Side-chain substitutions in a nanobody directed at an actinomycete HTH LuxR-type domain-containing protein

Target sequence: MASEIREHQVLRAVEFGLAGLLHRRDAGFEQIARAVVAAASGRAELPGAVTRRLLDQLRAVQRDVLGPRGLTVSGFTERELEVLRLLADGLDTAEVALKLNYSQRTVKNIIYGVMTRFGLRNRTHAVAYAIRGGAL

Starting nanobody (VHH) sequence: QVQLVESGGGLVQAGGSLRLSCTASGRTFSLLAMAWFRQAPGKEREFLATVVLSSGRTYYMDSVKGRFTISRDKGKNTVYLQMDSLKPEDTAVYYCTARDRFNLDKRYWGQGTQVTVSS

The predicted pose of the binder on its target:
């Protein structure tokens, strides 16, 4: 079970959890950040209390931020991931539209939405961003 | 830059088969995928099939699925289109294309090869 979880998904989850703690200005953010750094460097294991706190913040981010926006943990909607996967395999918007049974306008809007939300220059950058972030 | 050369086109009887090939040369390390299009007289170019060079994953249009098979030589920059059960409606110029890995807006085109299916 644990070996089936991609490392990038774990890293994204930790990133979101830490961002949630920082955004909410929760007490103990600095202590949790130090514990994460120590665990990452091999100096200590992540304490169960810190693990629980991070999971609680991930659930809060999912509930309060990701869920209302239809986002997965990757930061993309399922529709966005479908489009990005096909772009990463070299299909044009017309080909993606035909394959997914969407209009070309719908596919273009999905791509532009991703680019706008993440400040990306073009679809090549959007695909690279998704790959680098582990969503693909 | 990349050069694409198609071969294997020609005249064939309805119900027959042809195998097209396309070889890429030049800066082929930049290629992500290769694909086939066709253009019949008076019609717009039509996407048929693509193969991702690294994985071998394929995508087909419904109109040719089951009759056409795209494949590639692993480790080479050559792709094939096996066309079976050909119909006069398949008469067209067939184009090999390739997708640039580093610029997904960039597609390279070959000069095309004529396929004519007689009744």
């Amino acid at each position: 079970m644990a070996s089936e979880i991609r490392e990038h998904q774990v890293l994204r989850a930790v990133e979101f959890g830490l961002a949630g703690l920082l955004h909410r200005r929760d007490a103990g953010f600095e202590q949790i950040a130090r514990a994460v750094v120590a665990a990452a460097s091999g100096r200590a294991e992540l304490p169960g209390a810190v693990t629980r706190r991070l999971l609680d913040q991930l659930r809060a981010v999912q509930r309060d931020v990701l869920g209302p926006r239809g986002l997965t943990v990757s930061g993309f909607t399922e529709r966005e991931l479908e489009v990005l996967r096909l772009l990463a395999d070299g299909l044009d918007t017309a080909e993606v539209a035909l394959k997914l049974n969407y209009s070309q306008r719908t596919v273009k809007n999905i791509i532009y939405g991703v680019m706008t939300r993440f400040g990306l220059r073009n679809r090549t950058h959007a695909v690279a961003y998704a790959i680098r972030g582990g969503a693909l | 830059q990349v050069q694409l050369v198609e071969s294997g086109g020609g005249l064939v009887q309805a119900g027959g088969s042809l195998r097209l090939s396309c070889t890429a040369s030049g800066r082929t390390f930049s290629l992500l995928a290769m694909a086939w299009f066709r253009q019949a007289p008076g019609k717009e170019r039509e996407f048929l099939a693509t193969v991702v060079l690294s994985s071998g994953r394929t995508y087909y249009m419904d109109s040719v699925k089951g009759r056409f098979t795209i494949s590639r030589d692993k480790g080479k920059n050559t792709v094939y289109l096996q066309m079976d059960s050909l119909k006069p409606e398949d008469t067209a110029v067939y184009y090999c294309t390739a997708r640039d890995r580093f610029n997904l807006d960039k597609r390279y085109w070959g000069q095309g090869t004529q396929v004519t299916v007689s009744s």

The site comprised target residues R85 to D89, E95, L98, K99, R123, T124 and V127 in helices, and G90 to D92 in a loop. Initially, the binder's CDR2 lay against target D89 and L91, CDR3 reached G90, D92, E95 and the patch around R123, and framework residues met E95 and L98. All structures and binding outcomes here were computed, not measured. Numbering is sequential along each chain, not an antibody scheme. Each variant was made from, and compared with, the best design so far, termed the reference.

With Y59T in CDR2 and N103D in CDR3 in place, predicted binding rose. Y59 had packed against target L86, D89, L91 and K99 and hydrogen-bonded to D89; the smaller threonine kept only the packing on K99. Framework F47 and M61 gained contact with target L91 and K99, respectively, while binder L32 drew away from D89. Position 103 only grazed target T124 before and after. Removing the ring may have let the framework settle closer, but neither substitution was isolated. Both entered the reference.

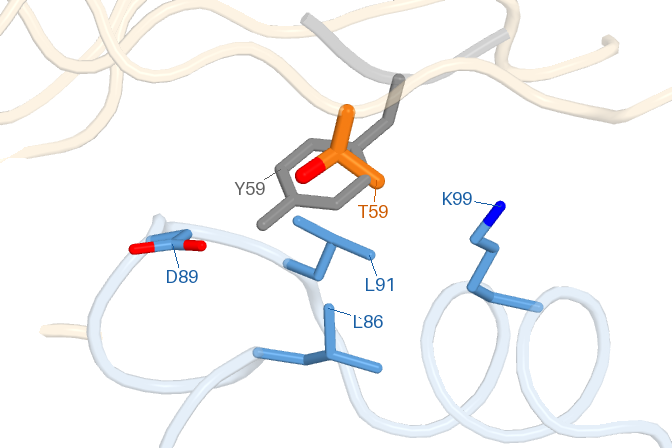
Y59T beside target L86, D89, L91 and K99, with the old side chain gray, the new one orange and target residues blue. Here and below, any dashes link polar atoms that lie close in one sampled model; the text counts only contacts that most of the models share.

Relative to the reference, D105Y with R107P in CDR3 greatly weakened the predicted association. D105 had formed a salt bridge with target R123, and R107 had paired with D92 and E95. The variant could not be placed reliably on the target, plausibly because neither replacement is charged and proline also constrains the backbone.

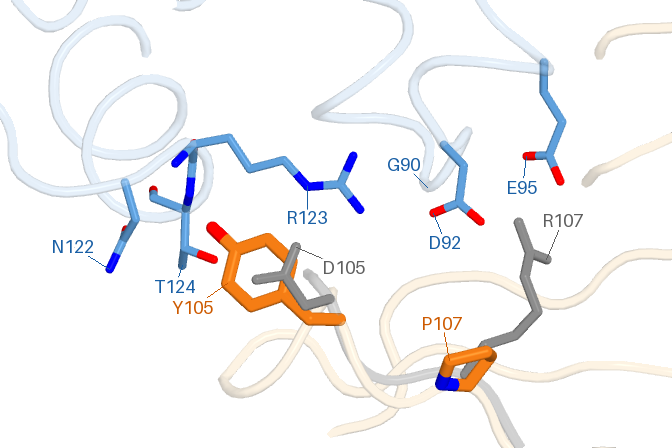
D105Y and R107P laid onto the earlier pose, near target D92, E95 and R123.

The combination of A33S, G56D and F102Y, one in each CDR, appeared detrimental to binding in the model. S33 hydrogen-bonded to the backbone of target D89, which alanine had only brushed. Position 56 still had no steady contact, and position 102 stayed marginal at T124. Binder T59 and R107 also gained hydrogen bonds, to D89 and the G90 backbone, so the contacts did not explain the decline.

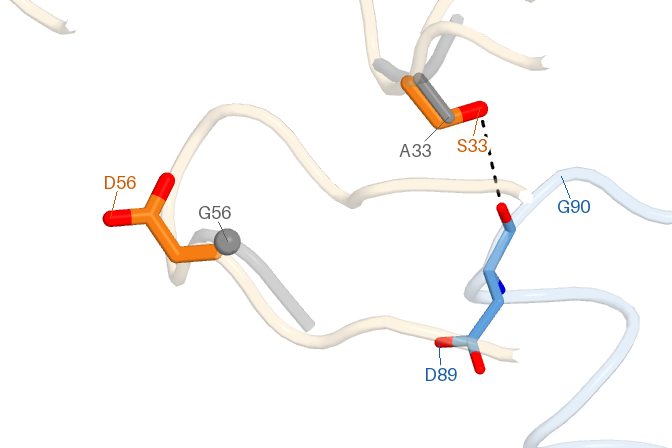
A33S and G56D with target D89 and G90.

In the R57Y, R107M variant, the binder's predicted hold on the target was much weaker, and no dependable pose emerged. R57 in CDR2 had paired with target D89, and R107 with D92 and E95. Neutral replacements probably left this acidic surface short of positive partners, although their separate costs were unresolved.

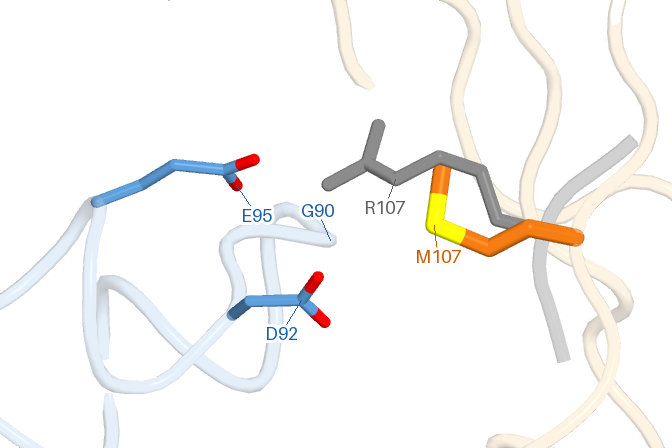
R107M laid onto the earlier pose, near target G90, D92 and E95.

With L104P in place in CDR3, computed binding fell sharply. Leucine had packed on target T124 and V127 while its backbone hydrogen-bonded to R123 and T124. Proline retained only the bond to R123. Its short ring and lack of a backbone NH probably suited neither the packing nor the main-chain pairing.

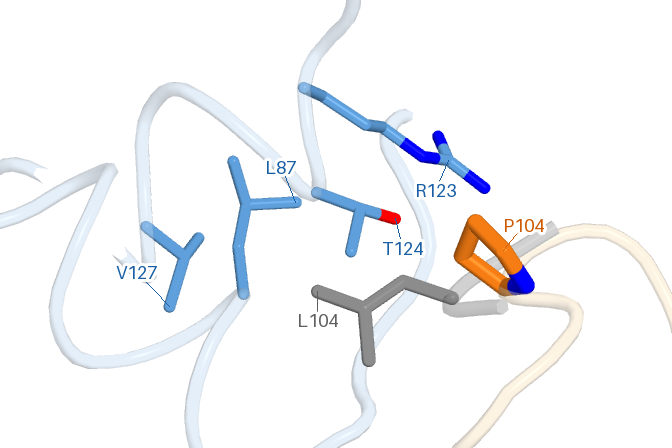
L104P beside target L87, R123, T124 and V127.

Relative to the reference, L32V in CDR1 with V52S and R57P in CDR2 severely weakened the modelled association, leaving the pose uncertain. L32 had skimmed target A88 to G90, V52 had packed on D89, and R57 had supplied its countercharge. All three changes thus converged on D89, and lost charge, lost packing or a distorted loop could each have contributed.

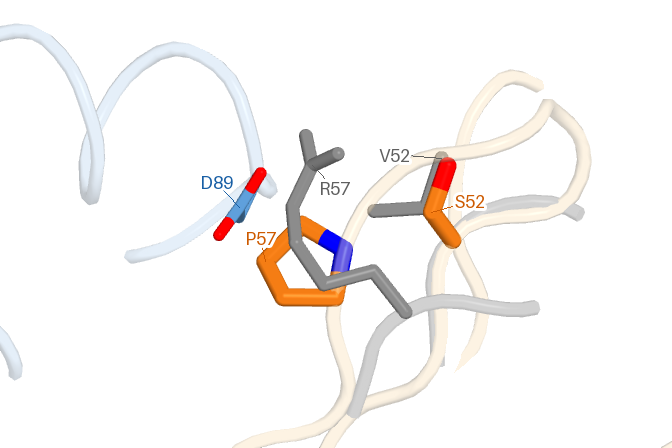
R57P and V52S laid onto the earlier pose at target D89.

V52S, R57D and D103S together appeared highly detrimental to predicted binding, and the model found no convincing arrangement. D103 had been peripheral, whereas V52 and R57 both engaged target D89. Replacing that salt bridge with facing carboxylates was a likely cause, though not an isolated one.

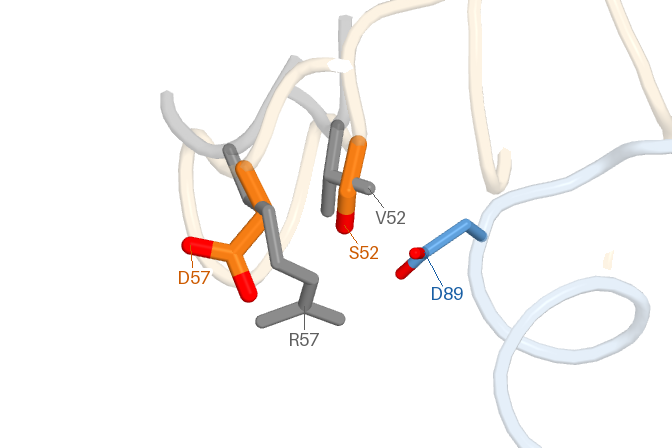
R57D and V52S with target D89.

In the L104H variant, the computed hold on the target was weaker. Like proline, histidine kept the backbone bond to target R123 but lost the bond to T124 and the packing on T124 and V127. Binder R57 also came near the like-charged target R85. Histidine has a backbone NH, so these shared losses suggested that the fit of the nonpolar leucine side chain helped position the main chain.

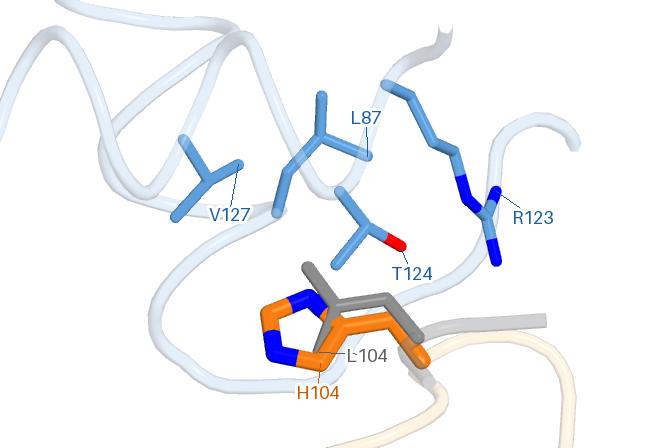
L104H beside target L87, R123, T124 and V127.

With D103F and R107D in place, predicted binding dropped steeply and no trustworthy pose remained. D103 had scarcely reached target T124, but R107D put a negative charge where arginine had paired with D92 and E95. Repulsion was the likelier explanation, although an effect of the phenylalanine could not be excluded.

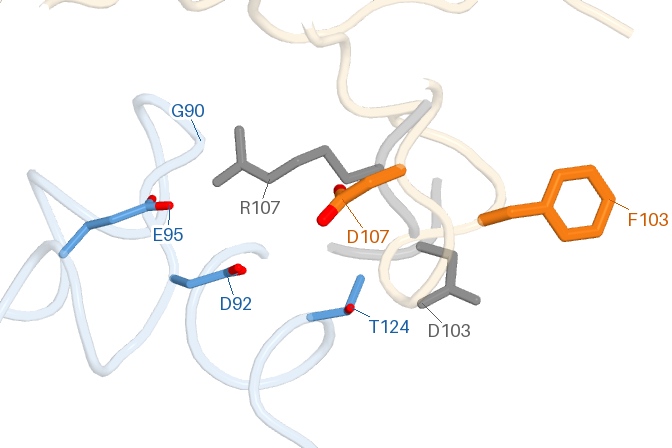
D103F and R107D laid onto the earlier pose, near target D92, E95 and T124.

Relative to the reference, V52F alone greatly weakened the predicted association. Valine had rested against target D89, and with phenylalanine the complex could not be modelled with confidence. There was probably too little room for an aromatic ring at this point of CDR2.

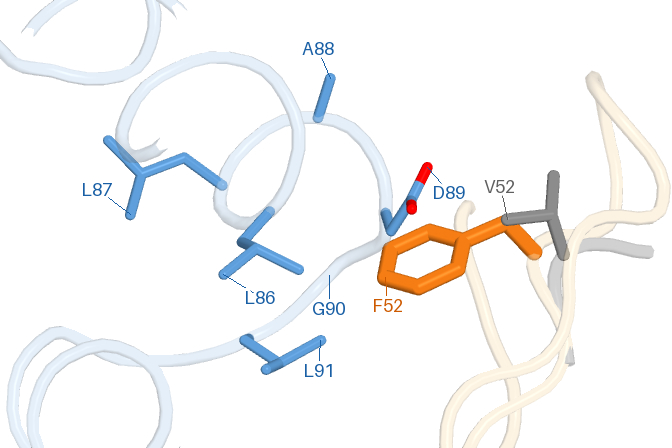
V52F laid onto the earlier pose, beside target L86 to L91.

D105W appeared strongly detrimental to binding in the model, which gave no reliable pose. This single change replaced the partner of target R123 with a large, neutral indole. It showed that position 105 mattered by itself, but, as with tyrosine, lost charge and added bulk could not be separated.

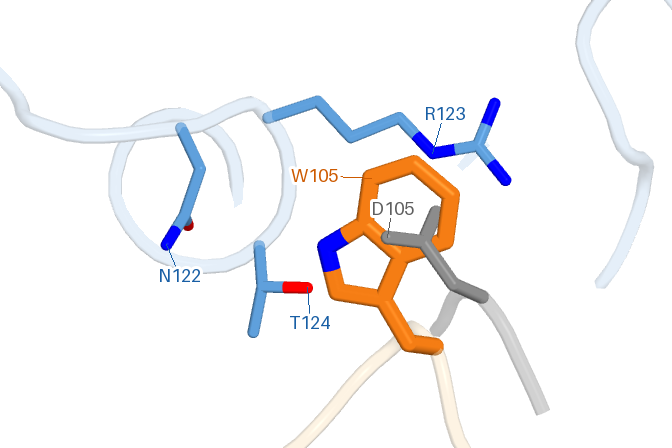
D105W beside target N122, R123 and T124.

In the R99K variant, the binder's predicted hold on the target was stronger. In the reference, this CDR3 arginine had packed on target G90 and hydrogen-bonded to its backbone. Lysine gave up that bond, kept the packing and formed a salt bridge with D92; both residues lay near the like-charged R123. Binder R107 took up bonding to the G90 backbone and lost its link to E95, while T59 shifted from the target's K99 to D89 and L91. The compact ammonium group may have fitted better beside D92. R99K was carried forward.

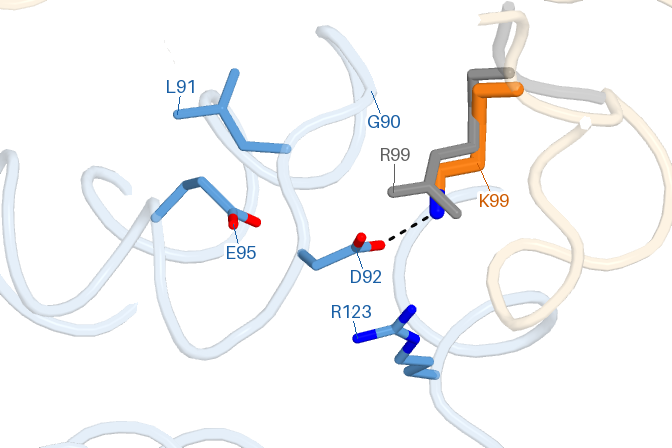
Binder R99K among target G90, L91, D92, E95 and R123.

With V52N in place, predicted binding stayed about level. Asparagine preserved valine's packing on target D89 and added hydrogen bonds to D89 and the A88 backbone. Binder L32, T50 and T59 gained packing on target A88, L91 and K99, respectively, but T59 lost its bond to D89. That loss, and the cost of stripping water from an amide, may have offset the gains. The reference was unchanged.

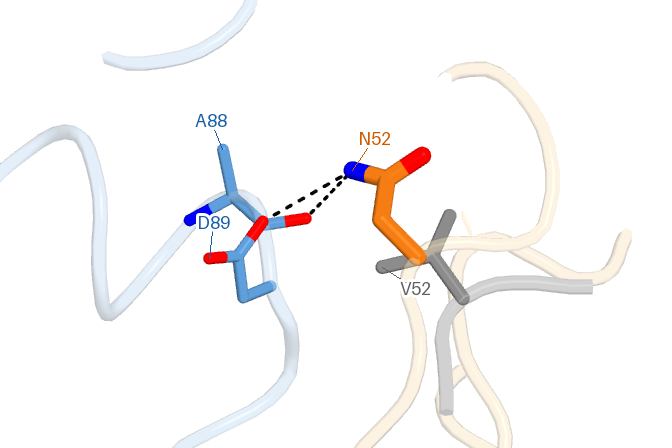
V52N with target A88 and D89.

Relative to the reference, V52N with R101K did not appreciably alter the modelled association. N52 made the same hydrogen bonds, this time without packing on target D89, and its neighbours adjusted as before. Position 101 in CDR3 only grazed target T124 with either basic residue, consistent with a minor role. Neither change was kept.

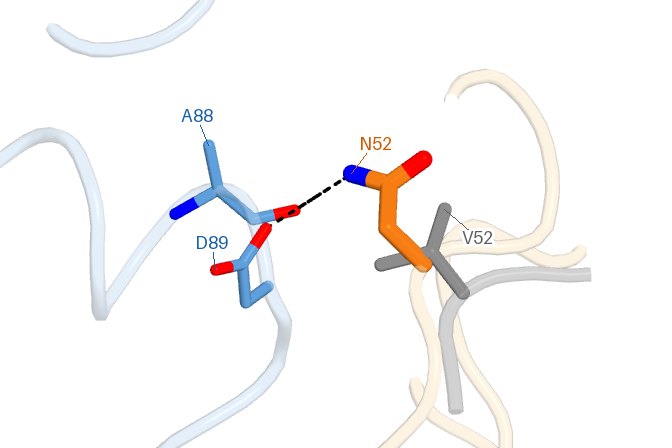
V52N beside target A88 and D89.

T50P, F102V and R107G together appeared very detrimental to predicted binding, with no well-defined pose. T50 in CDR2 had packed on target D89 and bonded to its backbone, R107 had engaged the G90 backbone and D92, and F102 had been marginal. Proline and glycine removed the groups making those polar contacts and may also have disturbed the binder's backbone.

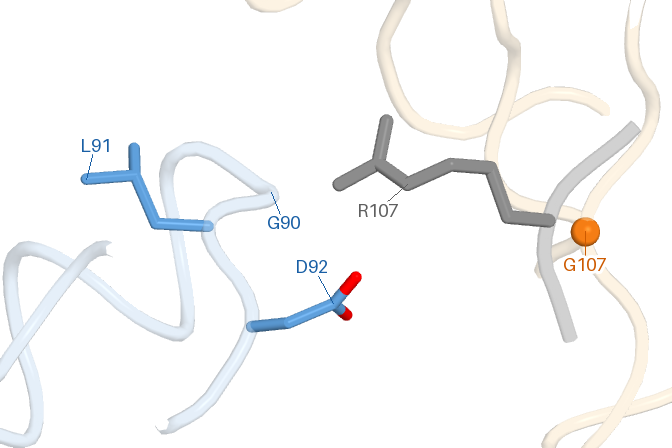
R107G laid onto the earlier pose, near target G90, L91 and D92.

In the L104F, R107T variant, the computed hold on the target was far weaker, and the placement was unreliable. L104 had fitted against target R123, T124 and V127, where phenylalanine may have been too large. Threonine, short and uncharged, was unlikely to replace R107 at G90 and D92. Either change could have been responsible.

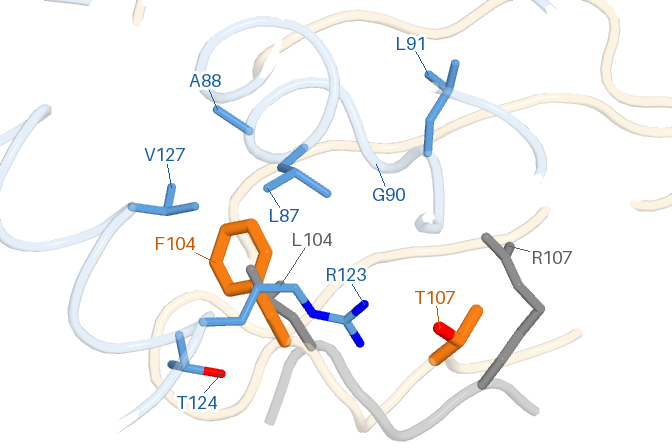
L104F and R107T with target residues including G90, R123, T124 and V127.

With V52N, L53W and F102M in place, predicted binding rose. N52 again traded valine's packing for hydrogen bonds to target A88 and D89. Position 53 in CDR2 made no steady contact before or after, and position 102 remained at the fringe of T124. The packing gains of binder L32, T50 and T59 recurred, while T59 left target D89 and L91, and M61 left target K99. Because V52N alone had been neutral, the gain presumably involved one or both accompanying changes, in a way the contacts did not reveal. All three entered the reference.

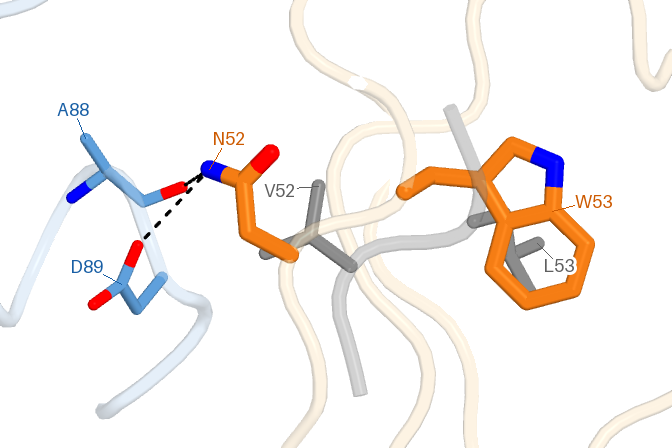
V52N and L53W with target A88 and D89.

Relative to the reference, M102S left the predicted association essentially unaltered. Serine, like methionine, made only glancing contact with target T124, suggesting that methionine was not specifically required. M102 was retained.

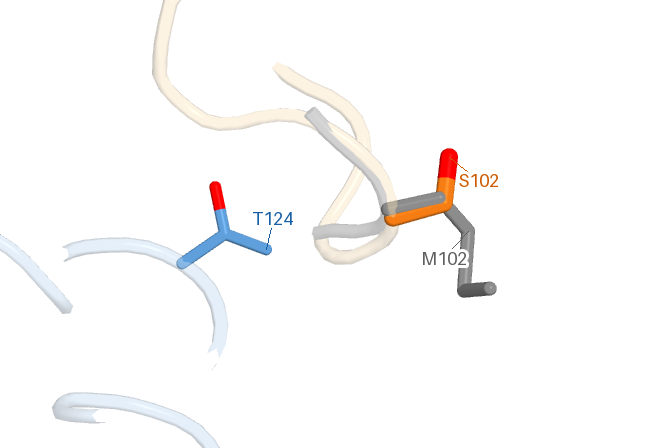
M102S near target T124.

The best design overall carried V52N, L53W, Y59T, R99K, F102M and N103D. It had a confidently modelled interface and was predicted to bind far better than the starting nanobody.

Final sequence: QVQLVESGGGLVQAGGSLRLSCTASGRTFSLLAMAWFRQAPGKEREFLATVNWSSGRTTYMDSVKGRFTISRDKGKNTVYLQMDSLKPEDTAVYYCTAKDRMDLDKRYWGQGTQVTVSS

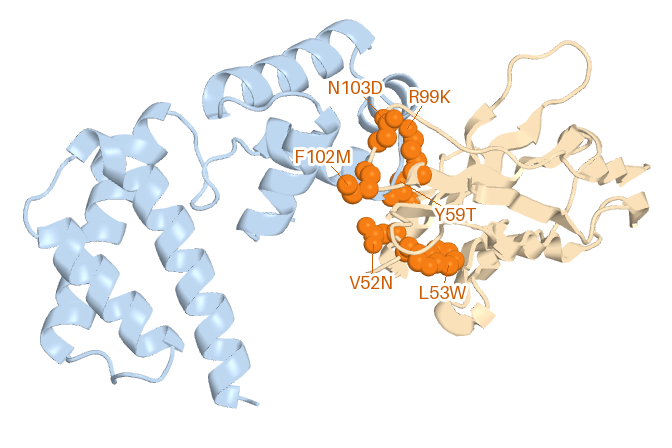
The final complex, with the target pale blue, the binder pale orange and side chains that differ from the start as orange spheres.

Overall, the predictions favored a binder that matched the target's charges: R57 opposite D89, K99 and R107 opposite D92, and D105 opposite R123. Support for R57 and R107 came from their contacts and from combined substitutions only. Leucine was preferred at binder position 104, packing on target T124 and V127 with its backbone bonded to R123 and T124. Around target A88 and D89, the model favored compact side chains, with valine or asparagine at binder position 52 and threonines at 50 and 59, although neither threonine was tested alone. Positions 101 and 102 tolerated some variation. The predictions argued against aromatic bulk at 52 or 105, proline or histidine at 104, and removal or reversal of the paired charges, and added hydrogen bonds did not by themselves ensure a gain.